Editing a nanobody against a Nannocystis S1 domain protein

The target, an S1 RNA-binding domain-containing protein from Nannocystis, possibly just one domain of it: MSEDTSLSVARADLIGERVLARVTRVEHYGLYLRHEDIAILVLIPDVSLEPIDLRARYRVGDEVEVRIVRYVAEHGLFKGSLVA

The starting nanobody: QVQLVESGGGSVQAGGSLRLSCAASGKTSRIKLFGWFRQAPGKEREGVAALLKSNGFAYYADSVKGRFTVSLDNAKNTVYLQMNSLKPEDTALYYCAAFPRSSSSSDDGDDQDYWGQGTQVTVSA

In silico complex, binder last:
Amino acid sequence: MSEDTSLSVARADLIGERVLARVTRVEHYGLYLRHEDIAILVLIPDVSLEPIDLRARYRVGDEVEVRIVRYVAEHGLFKGSLVA
Amino acid sequence: QVQLVESGGGSVQAGGSLRLSCAASGKTSRIKLFGWFRQAPGKEREGVAALLKSNGFAYYADSVKGRFTVSLDNAKNTVYLQMNSLKPEDTALYYCAAFPRSSSSSDDGDDQDYWGQGTQVTVSA
């Protein structure tokens, strides 16, 4: 029932804010993080200005400070940056 | 706006090779990362390879490392995926993606992620 379905909450109040988030998954192309009830993806260009091997530098459970940049509704997650 | 058009998919026997192409057109100047992803029926989409536009540095999933090579022809704005030693488990719909750096300024839609329509790769035993 589409009219009663809760939409994924877009925490627009967090856009622009820096939050402490925990690494939930490390991929070759990016980091997946979690802050409270939101999922955040940080792609390599937003992790470091220099080439980096994410799987050598990060482990699941690490805490990182991340700036929330925008919500991507198609994937139900926010984009974040460690360099901004 | 960026458009991505994949080509080069097809059917091949195990051990064979294919080369996928992804032609990027439009406002590509803000794109920082190109990626190849794949999705097999009933499975989640997974990352296969990625390439930093600025210097060509390449990243690979463990399952394809040593067999696949991603590259970029800057003059043509075309990203390639050379797939060698193909296995039946490489069978999937392959997508090209292009990602801008995240931006804190204007959010007018110029910084969205872009995806192609996909090209099918089928590897028979």

The site centred on the target's helical I44, P45 and D46 and the adjacent strand residue L43. Binder K32, L33, L52 and F99 gathered around the nonpolar part of this patch, while CDR3 reached across to target V69, R70 and K79. Binder F37, F57 and Y59 met target loops at Y29, P51 and H28, respectively, and framework D62 paired with target R55. Numbering is sequential along each chain, with no antibody scheme.

All structures and effects on binding described here came from computation, not experiment. Each design was built on and compared with the best so far, called the reference.

1. K32->F/R101->W/D113->L made the starting nanobody less likely to bind, by the model. K32 in CDR1 had rested on target P45. In CDR3, R101 had hydrogen-bonded to the P45 backbone, and D113 had formed salt bridges with target R70 and K79. The variant could not be placed reliably. Trading three charges for hydrophobic groups may have sacrificed useful polar contacts, but no single edit could be blamed.

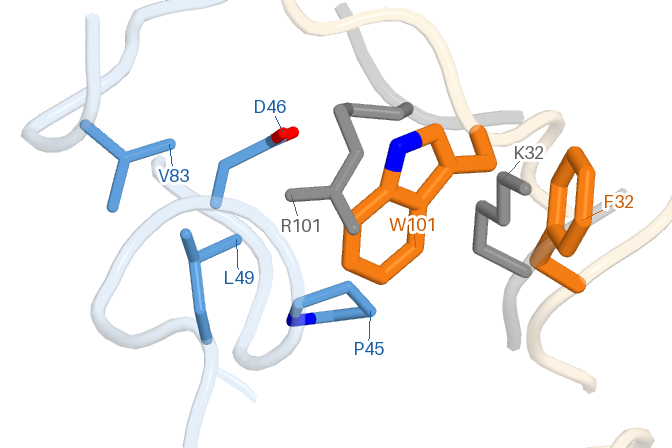
R101->W and K32->F near target P45, D46, L49 and V83, with old side chains gray, new ones orange and target residues blue. In every panel, a dashed line is a polar contact in that particular model; a bond that most other predictions lack is treated as absent in the text.

2. L33->P lowered the predicted likelihood of binding. The CDR1 leucine had lain against target L43 and P45, and the proline variant had no dependable pose. Proline has less reach and restricts the backbone, and either property could have disturbed this hydrophobic contact.

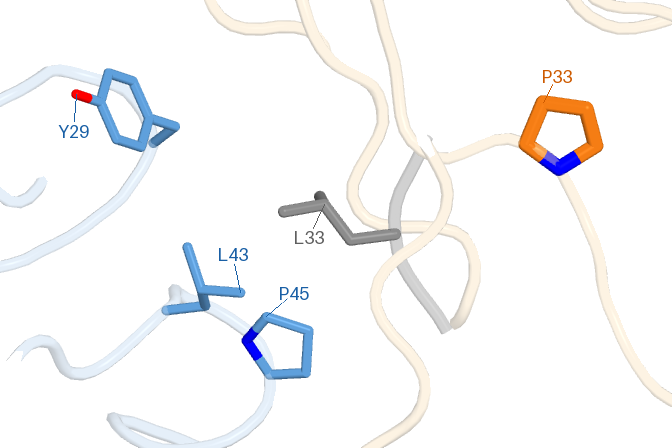
L33->P, overlaid on the earlier pose, with target Y29, L43 and P45.

3. With D111->L, the model found binding about as likely as before. This CDR3 residue had hydrogen-bonded to target R70 through its backbone, which in principle needs no particular side chain. The variant's pose was uncertain, however, so whether the bond survived was unclear.

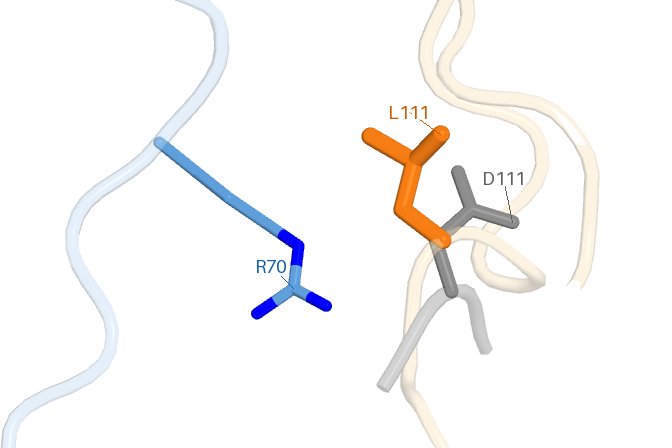
D111->L beside target R70.

4. L33->R/S102->F/S103->N was less likely to bind, according to the model. The edits put a charge where leucine had met target L43 and P45, a bulky ring where S102 had hydrogen-bonded to target D46 and touched V69, and an amide where S103 had grazed V69. No reliable pose emerged. Burying a charge and crowding the ring were both plausible costs, and this design could not separate them.

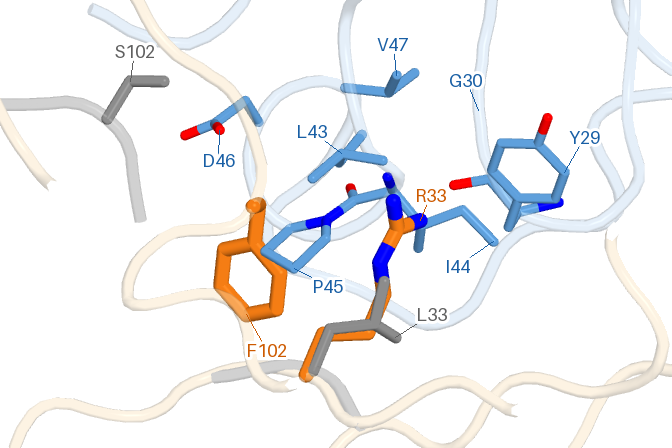
S102->F and L33->R, overlaid on the earlier pose, with target Y29, G30 and L43 through V47.

5. S102->T left the predicted chance of binding essentially unchanged. Like serine, threonine bonded to target D46 through both backbone and side chain, and it still leaned on V69. This CDR3 position evidently had room for an extra methyl group but gained nothing from it.

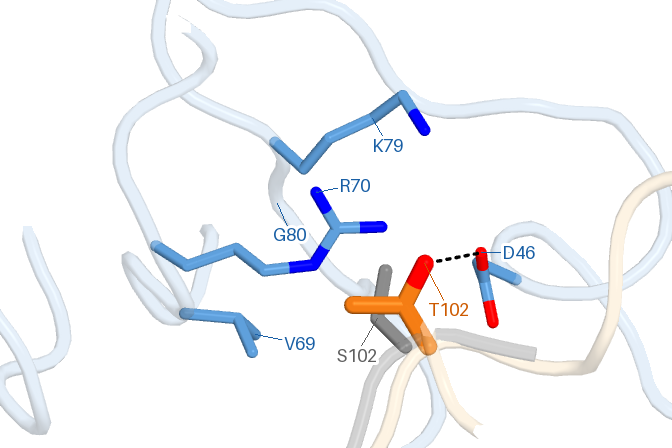
S102->T with target D46, V69, R70, K79 and G80.

6. For S104->D, binding was neither more nor less likely in the model. The CDR3 serine had only brushed target R67. An acid might have paired with that arginine, but the aspartate made no persistent contact with the target.

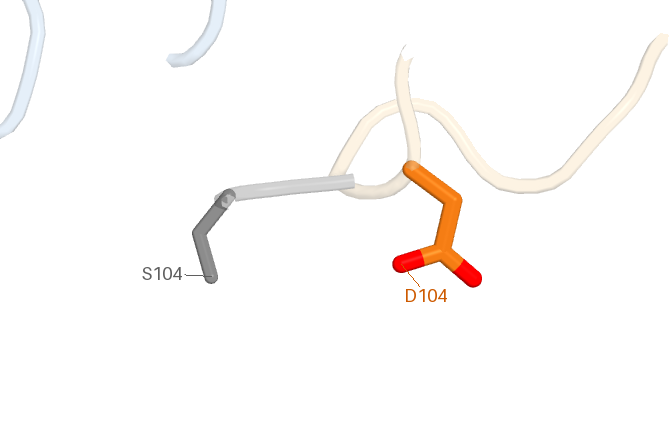
S104->D, with the old binder overlaid on the new pose and no target residue close enough to draw.

7. P100->E came out less likely to bind in the model. P100 had no regular contact with the target, and the variant could not be positioned with confidence, so contacts did not explain the loss. The rigid proline may have shaped CDR3 for its neighbours F99 and R101.

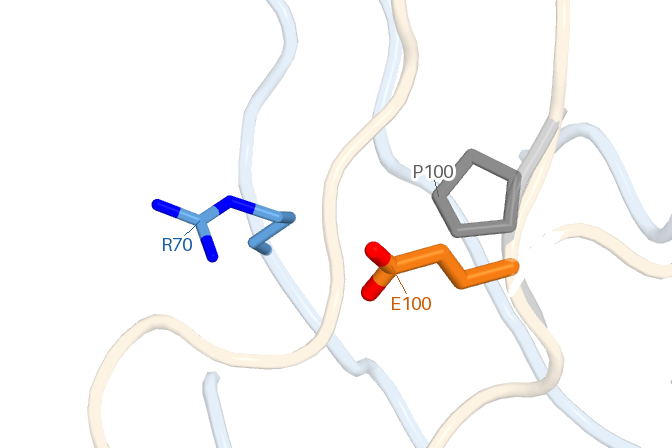
P100->E near target R70.

8. S102->M made binding more likely, by the model, and became the reference. Methionine gave up the side-chain hydrogen bond to target D46, kept the backbone one, and packed against both D46 and V69. Binder L52 also gained contact with target P51. Given that threonine had changed little, a longer, flexible nonpolar side chain seemed to be worth more here than a hydroxyl.

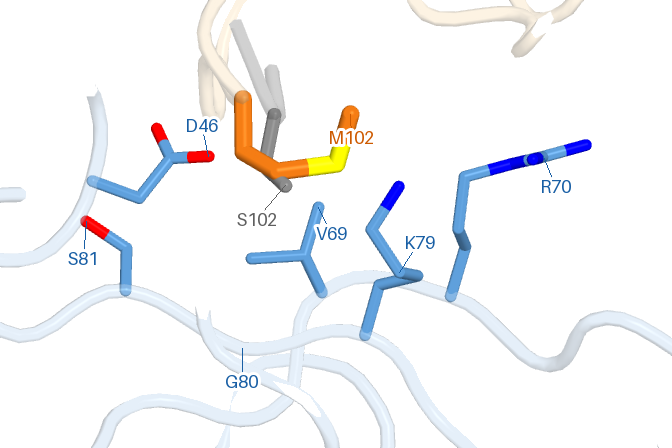
S102->M among target D46, V69, R70, K79, G80 and S81.

9. L52->G/S104->G/D113->V left the nanobody far less likely to bind, as modelled. It removed the CDR2 leucine lying on target P51, the serine skimming R67, and the aspartate paired with K79. No trustworthy pose remained. Lost packing, lost charge pairing and the looseness of two new glycines could all have contributed.

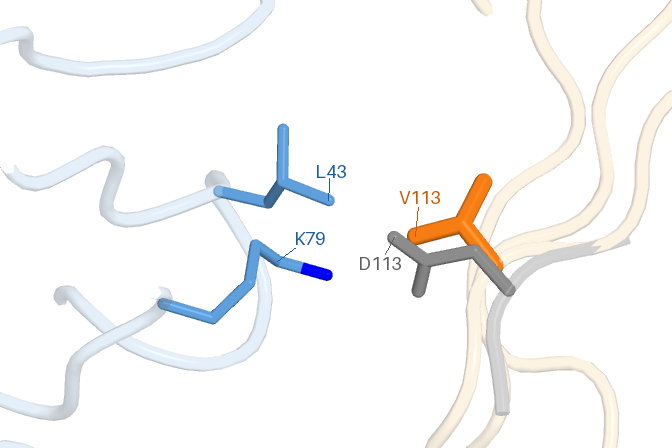
D113->V, overlaid on the earlier pose, with target L43 and K79.

10. D113->G alone sharply reduced the predicted likelihood of binding. The carboxylate that had formed the salt bridge with target K79 was gone, and the model could not settle on a pose. This pointed to the charge pair as an anchor, though glycine may also have loosened the base of CDR3. Losing D113 might therefore have been enough to explain the previous design.

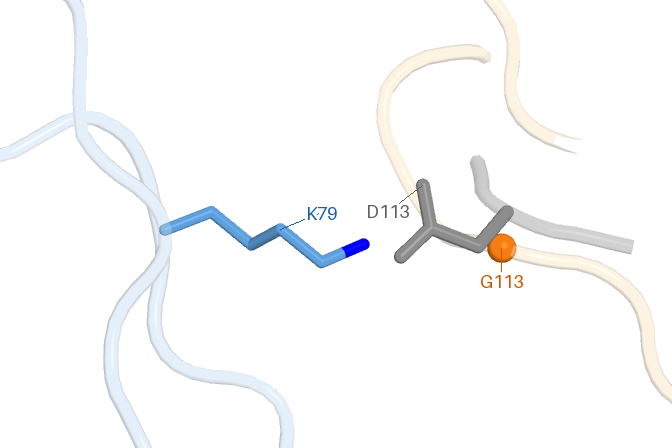
D113->G beside target K79.

11. After F99->N, the model judged binding less likely. The CDR3 phenylalanine had packed against target L43, whereas asparagine held no lasting contact and the nanobody adopted a different pose. A small polar amide was presumably a poor substitute for a ring on that hydrophobic surface.

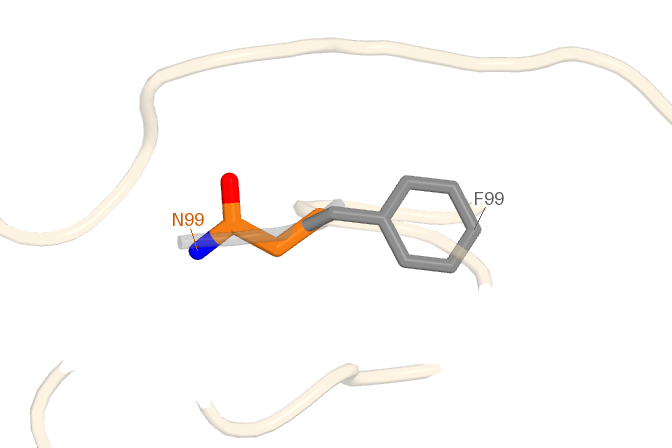
F99->N, with the old binder overlaid on the new pose and no target residue near enough to show.

12. L33->V was much less likely to bind, by the model. In the reference, leucine sat on target P45, and with valine no convincing pose was found. Valine is also hydrophobic, but it is shorter and branches next to the backbone. Together with the proline result, this suggested that leucine's reach and shape mattered.

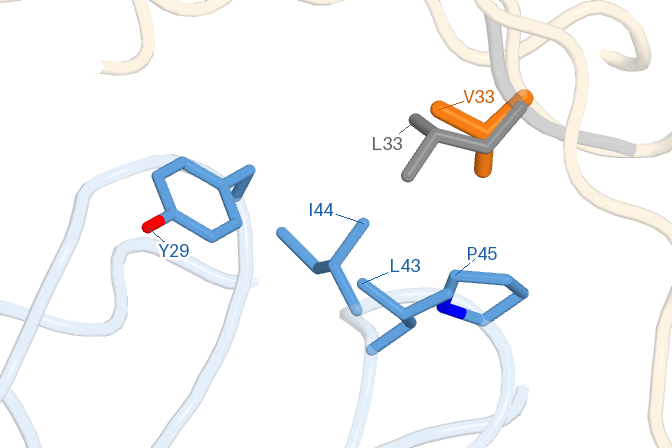
L33->V with target Y29, L43, I44 and P45.

13. N55->S raised the modelled likelihood of binding greatly and became the reference. Both asparagine and serine at this CDR2 position only grazed target P51. The gains lay nearby, where binder L52 packed against target I44 and binder Y59 against target I52. The smaller residue may have let CDR2 settle more closely, an indirect effect that its own contacts did not reveal.

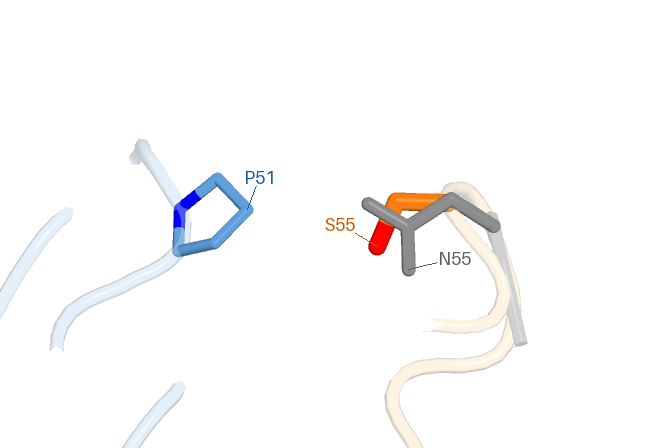
Binder N55->S near target P51.

14. D107->S made no appreciable difference to predicted binding. Neither residue at this CDR3 position contacted the target consistently, so the charge appeared dispensable in this pose.

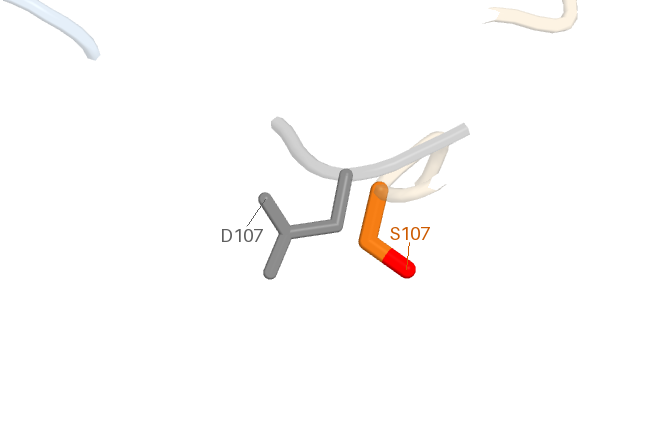
D107->S, with no target residue close enough to draw.

15. F57->R/S106->N/D107->S was about as likely to bind as the reference, by the model. In CDR2, the ring's packing on target P51 gave way to glancing arginine contacts with P51, I52 and D53, without a salt bridge. Positions 106 and 107 stayed clear of the target. The ring seemed replaceable, at least alongside these other edits.

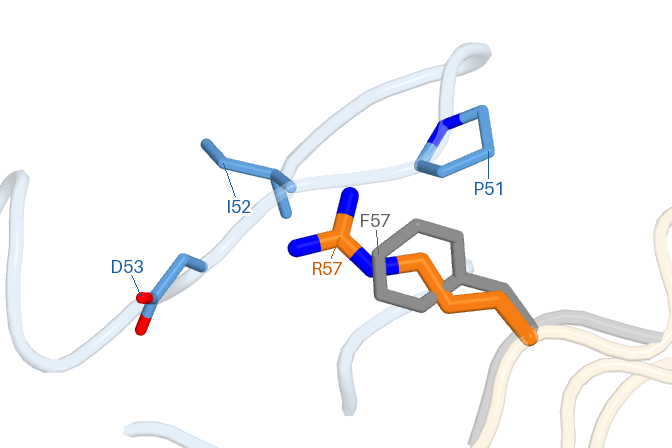
F57->R beside target P51, I52 and D53.

16. The model rated L52->D/F99->Y/S104->N far less likely to bind. Leucine had bridged target I44 and P51, but aspartate merely brushed P45. Tyrosine at 99 kept the contact with target L43, which binder L33 now also met, and position 104 lost its faint touch on target A84. Binder Y59 lost its packing and backbone-directed hydrogen bond to target I52, and R101 lost its bond to the P45 backbone. A charge on the nonpolar patch was the likeliest cause, although L52->D was never tested alone.

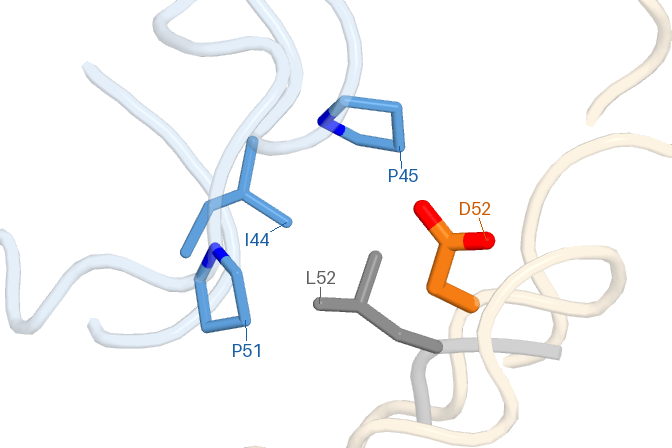
Binder L52->D with target I44, P45 and P51.

17. S54->G/S104->E/S106->N kept the predicted likelihood of binding about level. Glutamate packed against target A84, which serine had barely reached, while positions 54 in CDR2 and 106 in CDR3 remained out of steady contact. The extra packing at the edge of the site brought no evident benefit.

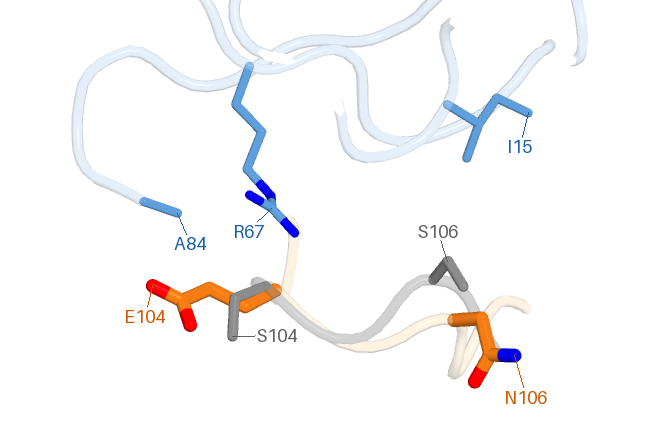
S104->E and S106->N with target I15, R67 and A84.

18. S104->E/S106->N/G109->P was more likely to bind, by the model, and became the reference. N106, where serine had made no steady contact, lay against target I15 and G16 and hydrogen-bonded to R67. Binder D107 gained a backbone-to-backbone hydrogen bond with target V69. E104 now brushed R67 instead of A84, and P109 came lightly against target R70. The first two edits had not helped when accompanied by S54->G, so proline may have stiffened CDR3 into a shape that brought N106 to the target. No design isolated G109->P, so the gain belonged to the combination.

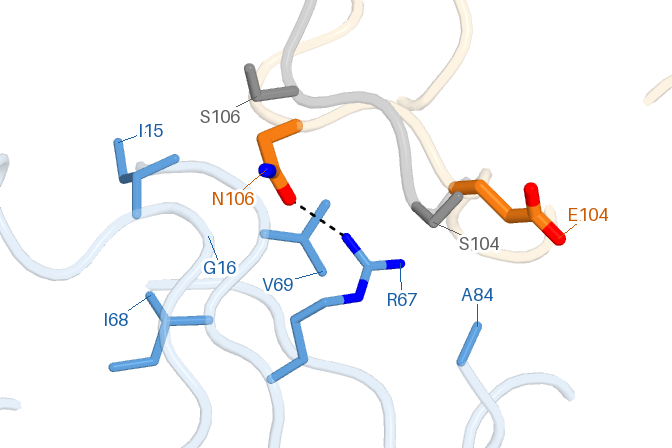
S106->N and S104->E with target I15, G16, R67, I68, V69 and A84.

Design 18 was the best overall, carrying N55->S/S102->M/S104->E/S106->N/G109->P. By the model it was far more likely to bind than the starting nanobody, and its interface was predicted with confidence.

The final sequence: QVQLVESGGGSVQAGGSLRLSCAASGKTSRIKLFGWFRQAPGKEREGVAALLKSSGFAYYADSVKGRFTVSLDNAKNTVYLQMNSLKPEDTALYYCAAFPRMSESNDDPDDQDYWGQGTQVTVSA

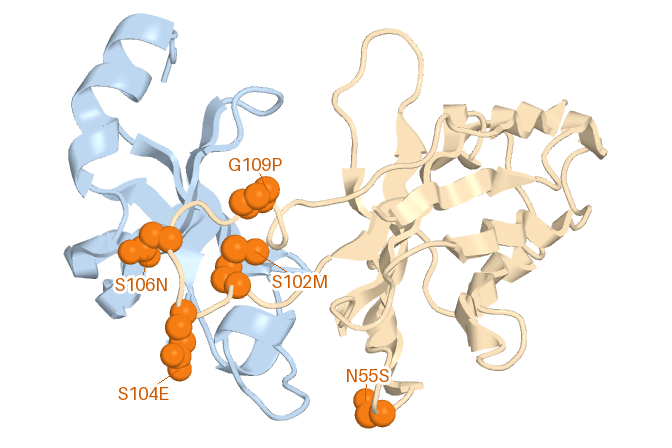
The final complex, with the target pale blue, the binder pale orange and side chains that differ from the start as orange spheres.

Against this target, the predictions favored well-fitted nonpolar side chains over L43, I44, P45 and P51. That meant leucine at binder 33, an aromatic ring at 99 and, on evidence from combined edits only, leucine at 52. They also favored an acid at binder 113 facing target K79, and methionine at 102 lying on target D46 and V69 while its backbone bonded to D46. Binder R101 on the target P45 backbone, Y59 on target I52 and D62 on target R55 also formed part of the final interface, though none was tested alone.

Around that core, the model preferred residues that seemed to help the loops sit well: a small serine at binder 55, the original proline at 100, and proline at 109 together with E104 and N106. With that trio, CDR3 ran along target I15, G16, R67 and V69. Binder positions 104 and 107 tolerated single edits, as did 111, with less certainty. The predictions argued against shortening L33, making F99 small and polar, replacing P100 with an acid, removing the carboxylate of D113, and probably against putting any charge in place of the leucines on the hydrophobic patch.